# Designing a minibinder against a DUF2188 domain-containing protein

How can a binder cover exposed nonpolar side chains while also accommodating the charges around them? This site sets tryptophan and methionine between arginines on a helix and acidic residues on a loop, so a partner must reckon with both shape and charge. The target is a DUF2188 domain-containing protein from Micrococcaceae.

Target sequence: MPPSGPVPPDLERVLRWEDSGGGWRVARIGGGSLTLSLVTCDGGEEMGVLTSTDPSLIAHVAGRSRHP

The starting design is a helical minibinder of 94 residues: SLSEKEIAEKGREIVSILEEEIEKIKKRTKSKKKINRAIHFRDFILDEFGGGSKQKHTKKQQKAILRELKKAFPKISSARQNRIISLLKEIWAQ

Structure prediction before any mutation:
């Protein structure tokens, strides 16, 4: 993926974030869209947000408001 | 204002510095926790900026990012830390 830069699919990004100790909270979900607040695991500080329409990511977070 | 290509170039420069620093951390310790925290921060920078996104961070988020830089790379030199901060501030000034 060099021509588009190293921007992975939304689900892969979230899975990698989880694997390295990062957390998330659902800020908004509905209408085929999802916004996650990306937080640190030690203090829950928000470092960024991810807005996505990826159905696989939406399915991954379904039924949960946060991780962990 | 910066183009997407210019943002991606700055993000990749930060990532390059962090990759070198991660190798130093691996030489100093076998702690998976310390190594993973450094990798986590590098991945965050790559994901946020490496594709050239003009995504804005709030001042609160900016502070959290800078705090995490210091926590993930506590032994980074002042010069390298200041270079990373300068690059981030250039991106955030958009």
């Amino acid at each position: 993926m060099p021509p588009s830069g190293p921007v992975p699919p939304d689900l892969e990004r979230v899975l990698r974030w989880e694997d390295s100790g990062g957390g998330w909270r659902v800020a908004r979900i509905g209408g085929g869209s999802l916004t996650l607040s990306l937080v640190t695991c030690d203090g829950g500080e928000e470092m960024g947000v991810l807005t996505s329409t990826d159905p696989s990511l939406i399915a991954h977070v379904a039924g949960r408001s946060r991780h962990p | 204002s910066l183009s997407e290509k210019e943002i991606a170039e700055k993000g990749r420069e930060i990532v390059s510095i962090l990759e070198e620093e991660i190798e130093k951390i691996k030489k100093r310790t076998k702690s998976k926790k310390k190594i993973n925290r450094a990798i986590h921060f590098r991945d965050f920078i790559l994901d946020e900026f490496g594709g050239g996104s003009k995504q804005k961070h709030t001042k609160k988020q900016q502070k959290a990012i800078l705090r995490e830089l210091k926590k993930a790379f506590p032994k980074i030199s002042s010069a390298r830390q200041n270079r990373i901060i300068s690059l981030l501030k250039e991106i955030w000034a958009q």

All structures and binding changes described here come from computation, and none has been confirmed by measurement.

At the start, binder helix 2 lies against the target's Arg13, Arg16, Trp17 and Ser20, while helix 3 meets its Glu45 and Glu46. Both helices reach target Asp42 and Met47. Each candidate makes a substitution in the working design, the best binder so far, and is compared with it.

## 1. Lys32Pro

What is Lys32Pro expected to do to binding? Probably nothing much. Binder position 32, in helix 2, makes no lasting contact with the target as either lysine or proline. Proline often disrupts a helix, but this position may lie early enough in helix 2 to tolerate it. The substitution is not kept.

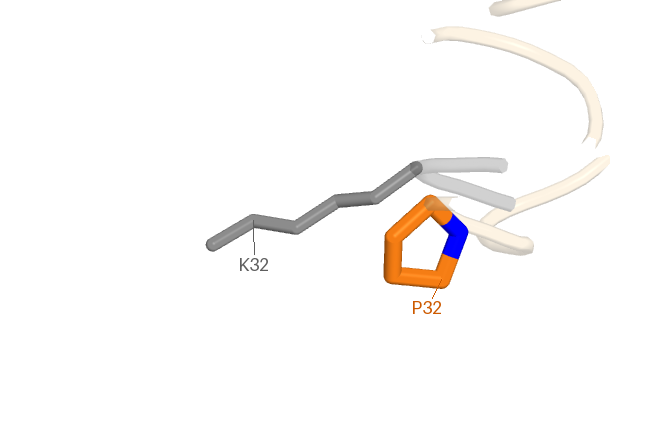
Lys32Pro, with the old side chain in gray and the new in orange; target residues, blue in other close-ups, are too distant to be drawn. Throughout, dashed lines are the polar contacts of just the one model drawn; some don't hold up in repeat predictions, and the text doesn't count them.

## 2. Lys26Arg

Is Lys26Arg a gain, a loss or neutral for binding? Neutral, by prediction. The substitution preserves a positive charge on binder helix 1, and neither side chain steadily engages the target, which probably explains the indifference. The starting sequence remains the working design.

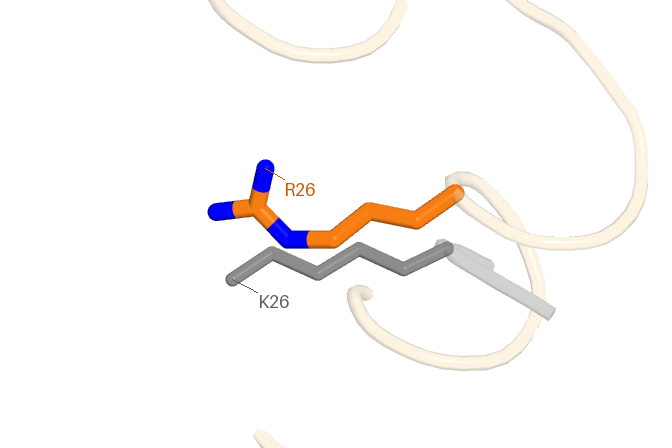
Lys26Arg, with no target residue near enough to be drawn.

## 3. Ala64Arg

Is the Ala64Arg candidate a better binder than the working design? No, it is predicted to be far poorer. Ala64, on binder helix 3, rests against target Glu45, and with arginine the binder cannot be placed reliably. Although a positive charge might seem suited to a neighboring glutamate, the long side chain probably lacks room. Alanine stays.

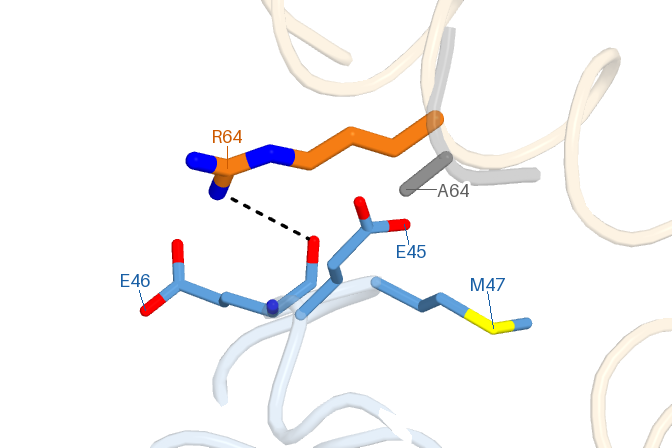
Ala64Arg beside target Glu45, Glu46 and Met47.

## 4. Arg37Lys

Relative to the working design, would Arg37Lys be expected to raise or lower binding? Lower it, most likely by a lot. Arg37, on binder helix 2, forms a salt bridge with target Asp42, whereas lysine only grazes target Cys41. Binder Glu68 also ceases to sit near the like charge of Asp42, but any relief appears insufficient. Charge alone seems unable to replace arginine's reach and broad guanidinium group, and arginine is retained.

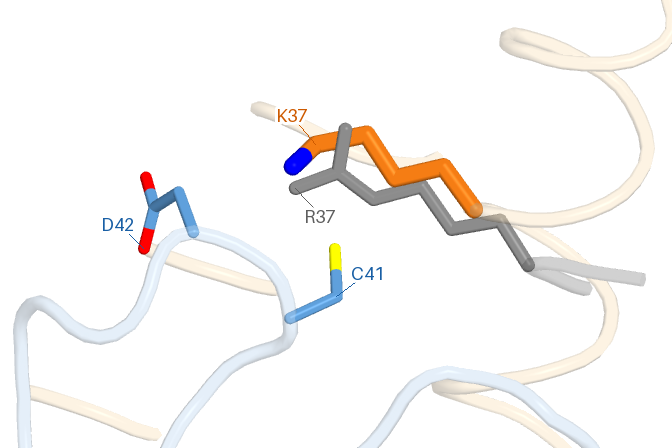
Arg37Lys with target Cys41 and Asp42.

## 5. Ala64Gln

Does Ala64Gln raise, lower or preserve binding? It sharply lowers predicted binding. Glutamine keeps alanine's contact with target Glu45 and also reaches target Thr40, but the salt bridge from binder Arg67 to Glu45 disappears. The added bulk plausibly disturbs a neighboring interaction worth more than the new contact. The candidate is set aside.

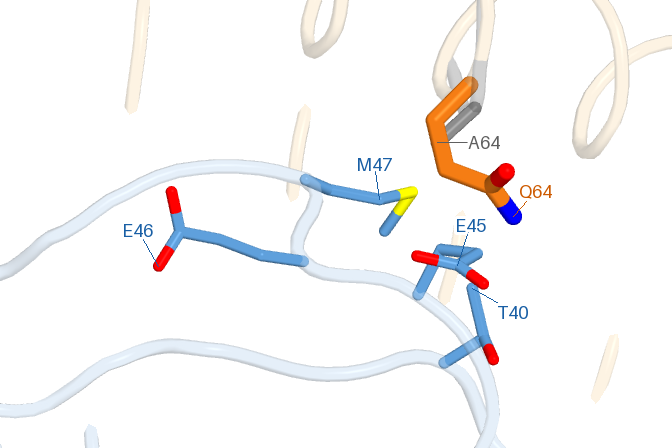
Ala64Gln among target Thr40, Glu45, Glu46 and Met47.

## 6. His40Ala

What is the expected outcome of His40Ala? Probably much improved binding. His40, on binder helix 2, lies against target Trp17, Ser20 and Gly22, and alanine retains the contacts with Trp17 and Ser20. New contacts appear elsewhere: binder Asn36 meets target Ser20, binder Arg37 meets target Cys41, and binder Glu68 meets target Thr40.

Removing the bulky, polar ring may let both helices settle more closely onto the target. This candidate becomes the working design, and Ala40 is carried forward.

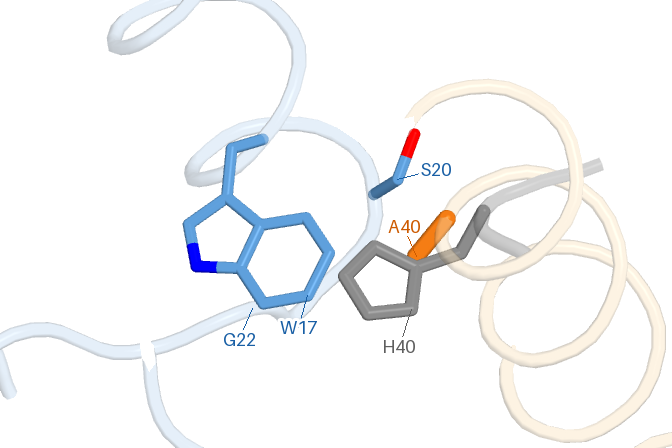
His40Ala facing target Trp17, Ser20 and Gly22.

## 7. Phe44Val

Does Phe44Val count as a gain, a loss or neutral? A large predicted loss. Phe44, on binder helix 2, nestles against target Trp17 and Met47, the nonpolar center of the site. With valine, no dependable arrangement of the complex emerges. The short, branched side chain probably cannot cover the surface that the ring does. Phenylalanine stays.

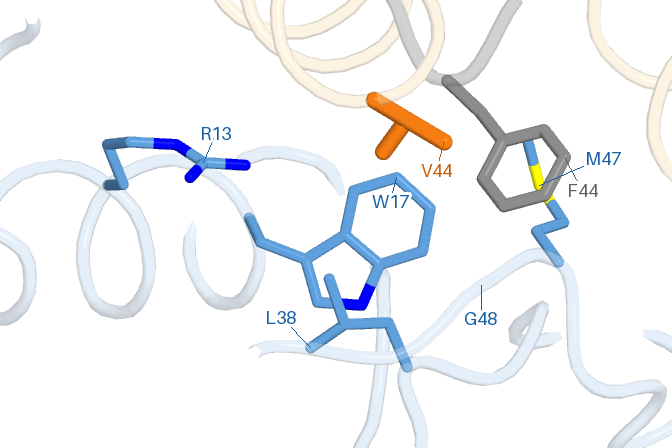
Phe44Val with target Arg13, Trp17, Leu38, Met47 and Gly48.

## 8. Ala64Trp

Does Ala64Trp make a better binder than the working design? No, the prediction is for a much poorer one. Alanine fits against target Glu45, while the tryptophan candidate has no convincing position on the target. Charged, polar and aromatic replacements have now all fared badly here, which points to size as the shared problem. Alanine is retained.

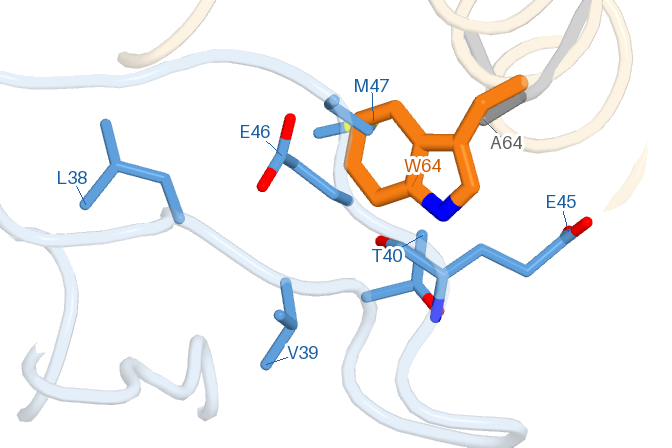
Ala64Trp laid onto the earlier design's pose, near target Leu38, Val39, Thr40, Glu45, Glu46 and Met47.

## 9. Ile65Val

Would Ile65Val be expected to raise or lower binding relative to the working design? Lower it, most likely. Either side chain on binder helix 3 touches target Met47, but valine is a carbon smaller and may fit less snugly. Binder Gln55 gains a hydrogen bond to the backbone of target Val49, and binder Gln61 reaches target Gly48, apparently without making up the difference. The substitution is dropped.

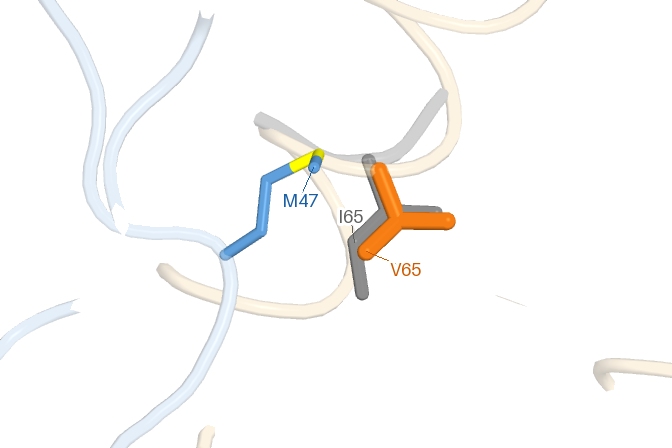
Ile65Val next to target Met47.

## 10. Arg37Met

With Arg37Met, is binding raised, lowered or preserved? Computed binding is greatly lowered. In the working design, arginine lies along target Cys41 and pairs with target Asp42. Methionine does neither and merely brushes target Ser20. It is long and flexible but uncharged, suggesting that length alone is insufficient here. Arginine stays.

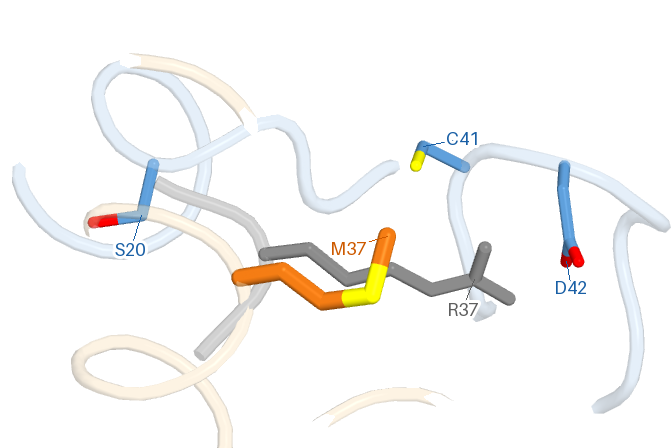
Arg37Met with target Ser20, Cys41 and Asp42.

## 11. Ile39Leu

What binding outcome is expected from Ile39Leu? Probably diminished binding. Position 39, on binder helix 2, makes only glancing contact with target Ser20 before and after the substitution, so the contacts do not explain the decline. The working design keeps isoleucine.

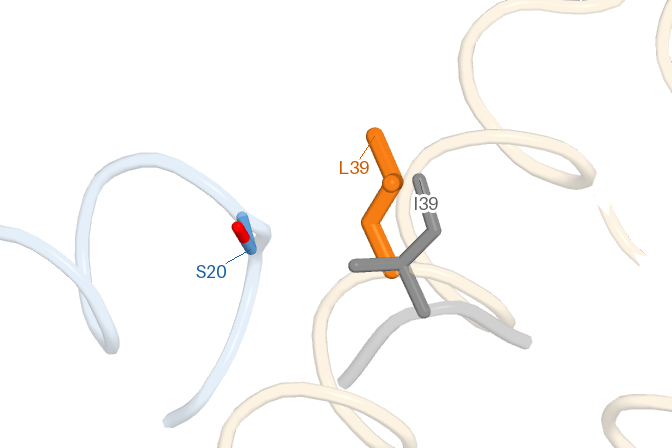
Ile39Leu near target Ser20.

## 12. Phe44Tyr

Should Phe44Tyr be called a gain, a loss or neutral? A predicted loss. Tyrosine preserves the ring's contacts with target Trp17 and Met47 and adds a hydrogen bond to the Met47 backbone. Binder Gln55 also bonds to the backbone of target Val49, and binder Gln61 meets target Gly48.

These additions do not account for the decline. One possibility is that taking the hydroxyl out of water costs more than its new bond repays. The candidate is not carried forward.

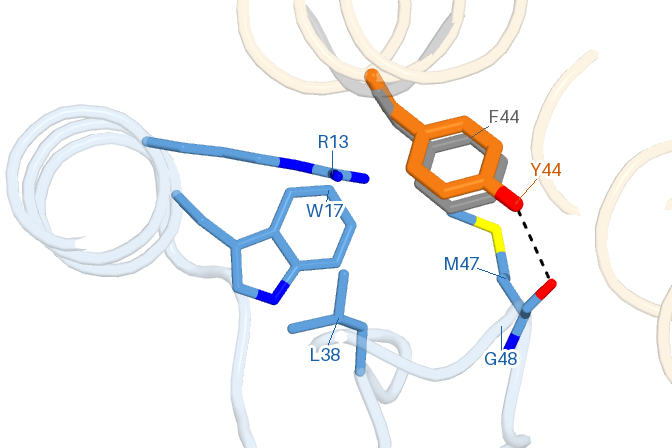
Phe44Tyr among target Arg13, Trp17, Leu38, Met47 and Gly48.

## 13. Arg67Lys

Is the Arg67Lys version a better binder than the working design? No, it is computed to be far poorer. Lysine maintains the salt bridge from binder helix 3 to target Glu45. However, binder Ala40 parts from target Ser20, binder Phe44 from target Trp17, and binder Ala64 from target Glu45. Making the same pairing with a shorter side chain may shift the whole binder. Arginine is retained.

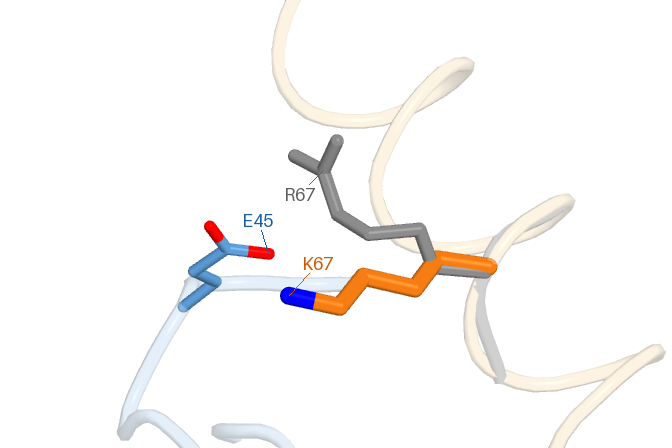
Arg67Lys beside target Glu45, with the old binder laid onto the new pose.

## 14. Arg37Val

Compared with the working design, should Arg37Val raise or lower binding? It is expected to lower it steeply. Arginine's salt bridge to target Asp42 is lost, and valine only skims target Ser20 and Cys41. Together with the lysine and methionine results, this suggests that the position needs both charge and reach. The working design is unchanged.

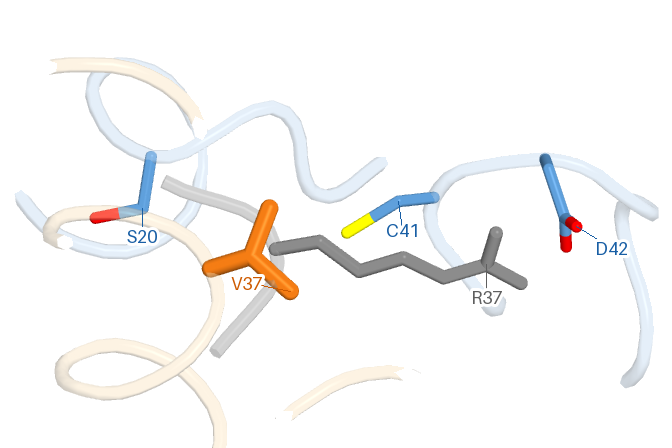
Arg37Val near target Ser20, Cys41 and Asp42.

## 15. Phe44Met

Does Phe44Met raise, lower or preserve binding? It greatly lowers predicted binding. Where phenylalanine sits against target Trp17 and Met47, methionine leaves the binder's placement uncertain. Being nonpolar seems insufficient, perhaps because a flexible chain lacks the broad, rigid face of a ring. Phenylalanine stays.

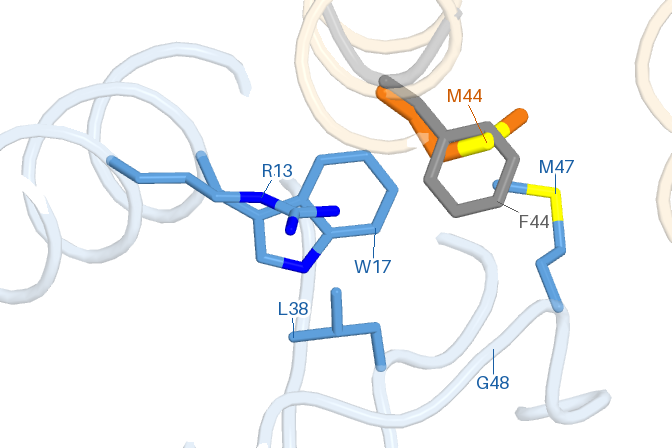
Phe44Met laid onto the earlier design's pose, with target Arg13, Trp17, Leu38, Met47 and Gly48.

## 16. Asp43Asn

What is the expected effect of Asp43Asn? Probably improved binding. Asp43, on binder helix 2, forms a salt bridge with target Arg16 in the starting design, but in the working design it only grazes target Arg16 and Ser20. Asparagine rests against Arg16, and binder Arg37 adds close packing to its pairing with target Asp42.

A neutral amide may be easier to bury than a poorly paired charge, especially since binder Asp47 supplies Arg16 with an acidic partner. Asn43 joins Ala40 in the new working design.

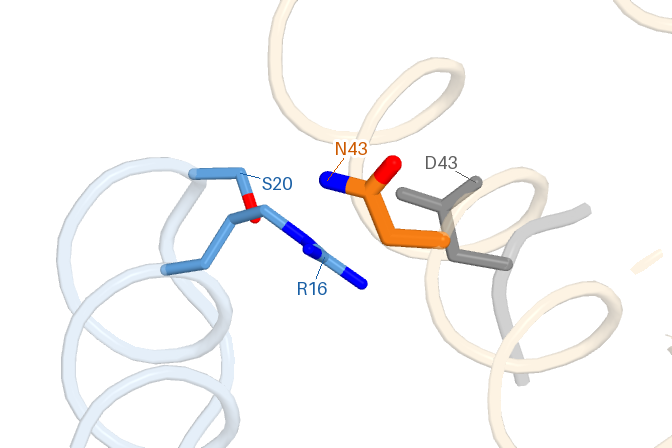
Asp43Asn facing target Arg16 and Ser20.

## 17. Phe44Trp

Is Phe44Trp a gain, a loss or neutral for binding? About neutral, as predicted. Phenylalanine now contacts target Trp17, Met47 and Gly48. Tryptophan keeps Trp17 and Met47 but gives up Gly48, and binder Ala64 loses touch with target Met47. The larger aromatic face appears to do much the same job, and the working design keeps phenylalanine.

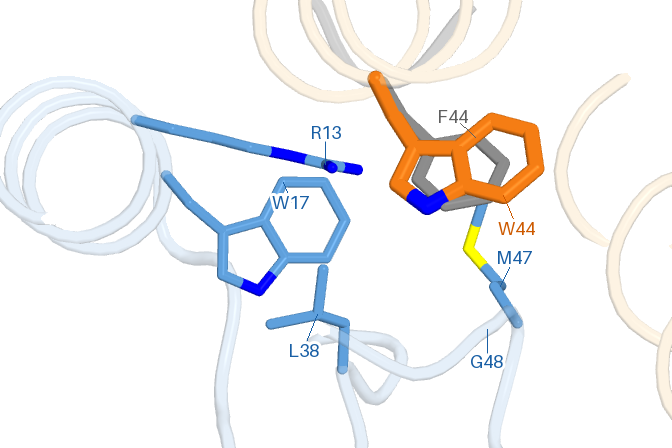
Phe44Trp with target Arg13, Trp17, Leu38, Met47 and Gly48.

## Which design comes out best?

The best design carries His40Ala + Asp43Asn. It is predicted to bind far better than the start, and its interface is modelled with confidence.

Final sequence: SLSEKEIAEKGREIVSILEEEIEKIKKRTKSKKKINRAIAFRNFILDEFGGGSKQKHTKKQQKAILRELKKAFPKISSARQNRIISLLKEIWAQ

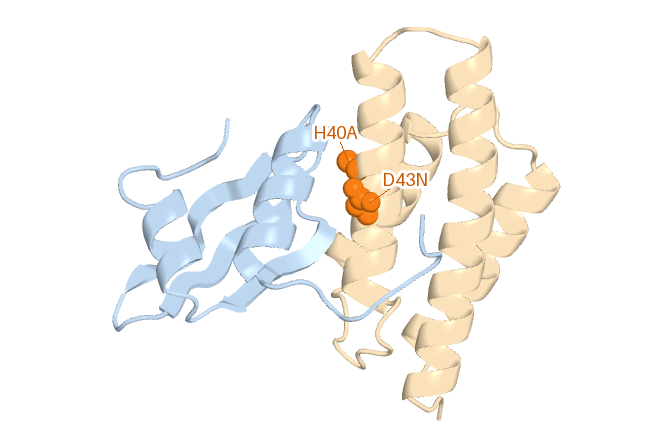
The whole final complex, with the target in pale blue, the binder in pale orange and the side chains from His40Ala + Asp43Asn as orange spheres.

## What does this target want from a binder?

At the center, the predictions favor an aromatic ring at binder position 44, against target Trp17 and Met47. Phenylalanine and tryptophan do about equally well, tyrosine does worse, and valine and methionine do far worse. Nearby, binder position 65 favors isoleucine over valine against target Met47.

Along the acidic loop, they favor arginine at binder positions 37 and 67, paired with target Asp42 and Glu45 respectively. Lysine is a poor substitute at either. The final model also pairs binder Asp47 with target Arg13 and Arg16, binder Glu48 with target Arg13, and binder Lys71 with target Asp42, although no candidate substitutes these residues.

Where the helices approach the target closely, the predictions favor alanine at binder positions 40 and 64 and, with Ala40 present, neutral asparagine at 43. They argue against adding bulk at those alanines or trading away the central ring or either arginine. A new contact is a poor guide by itself, since it can come with weaker predicted binding overall.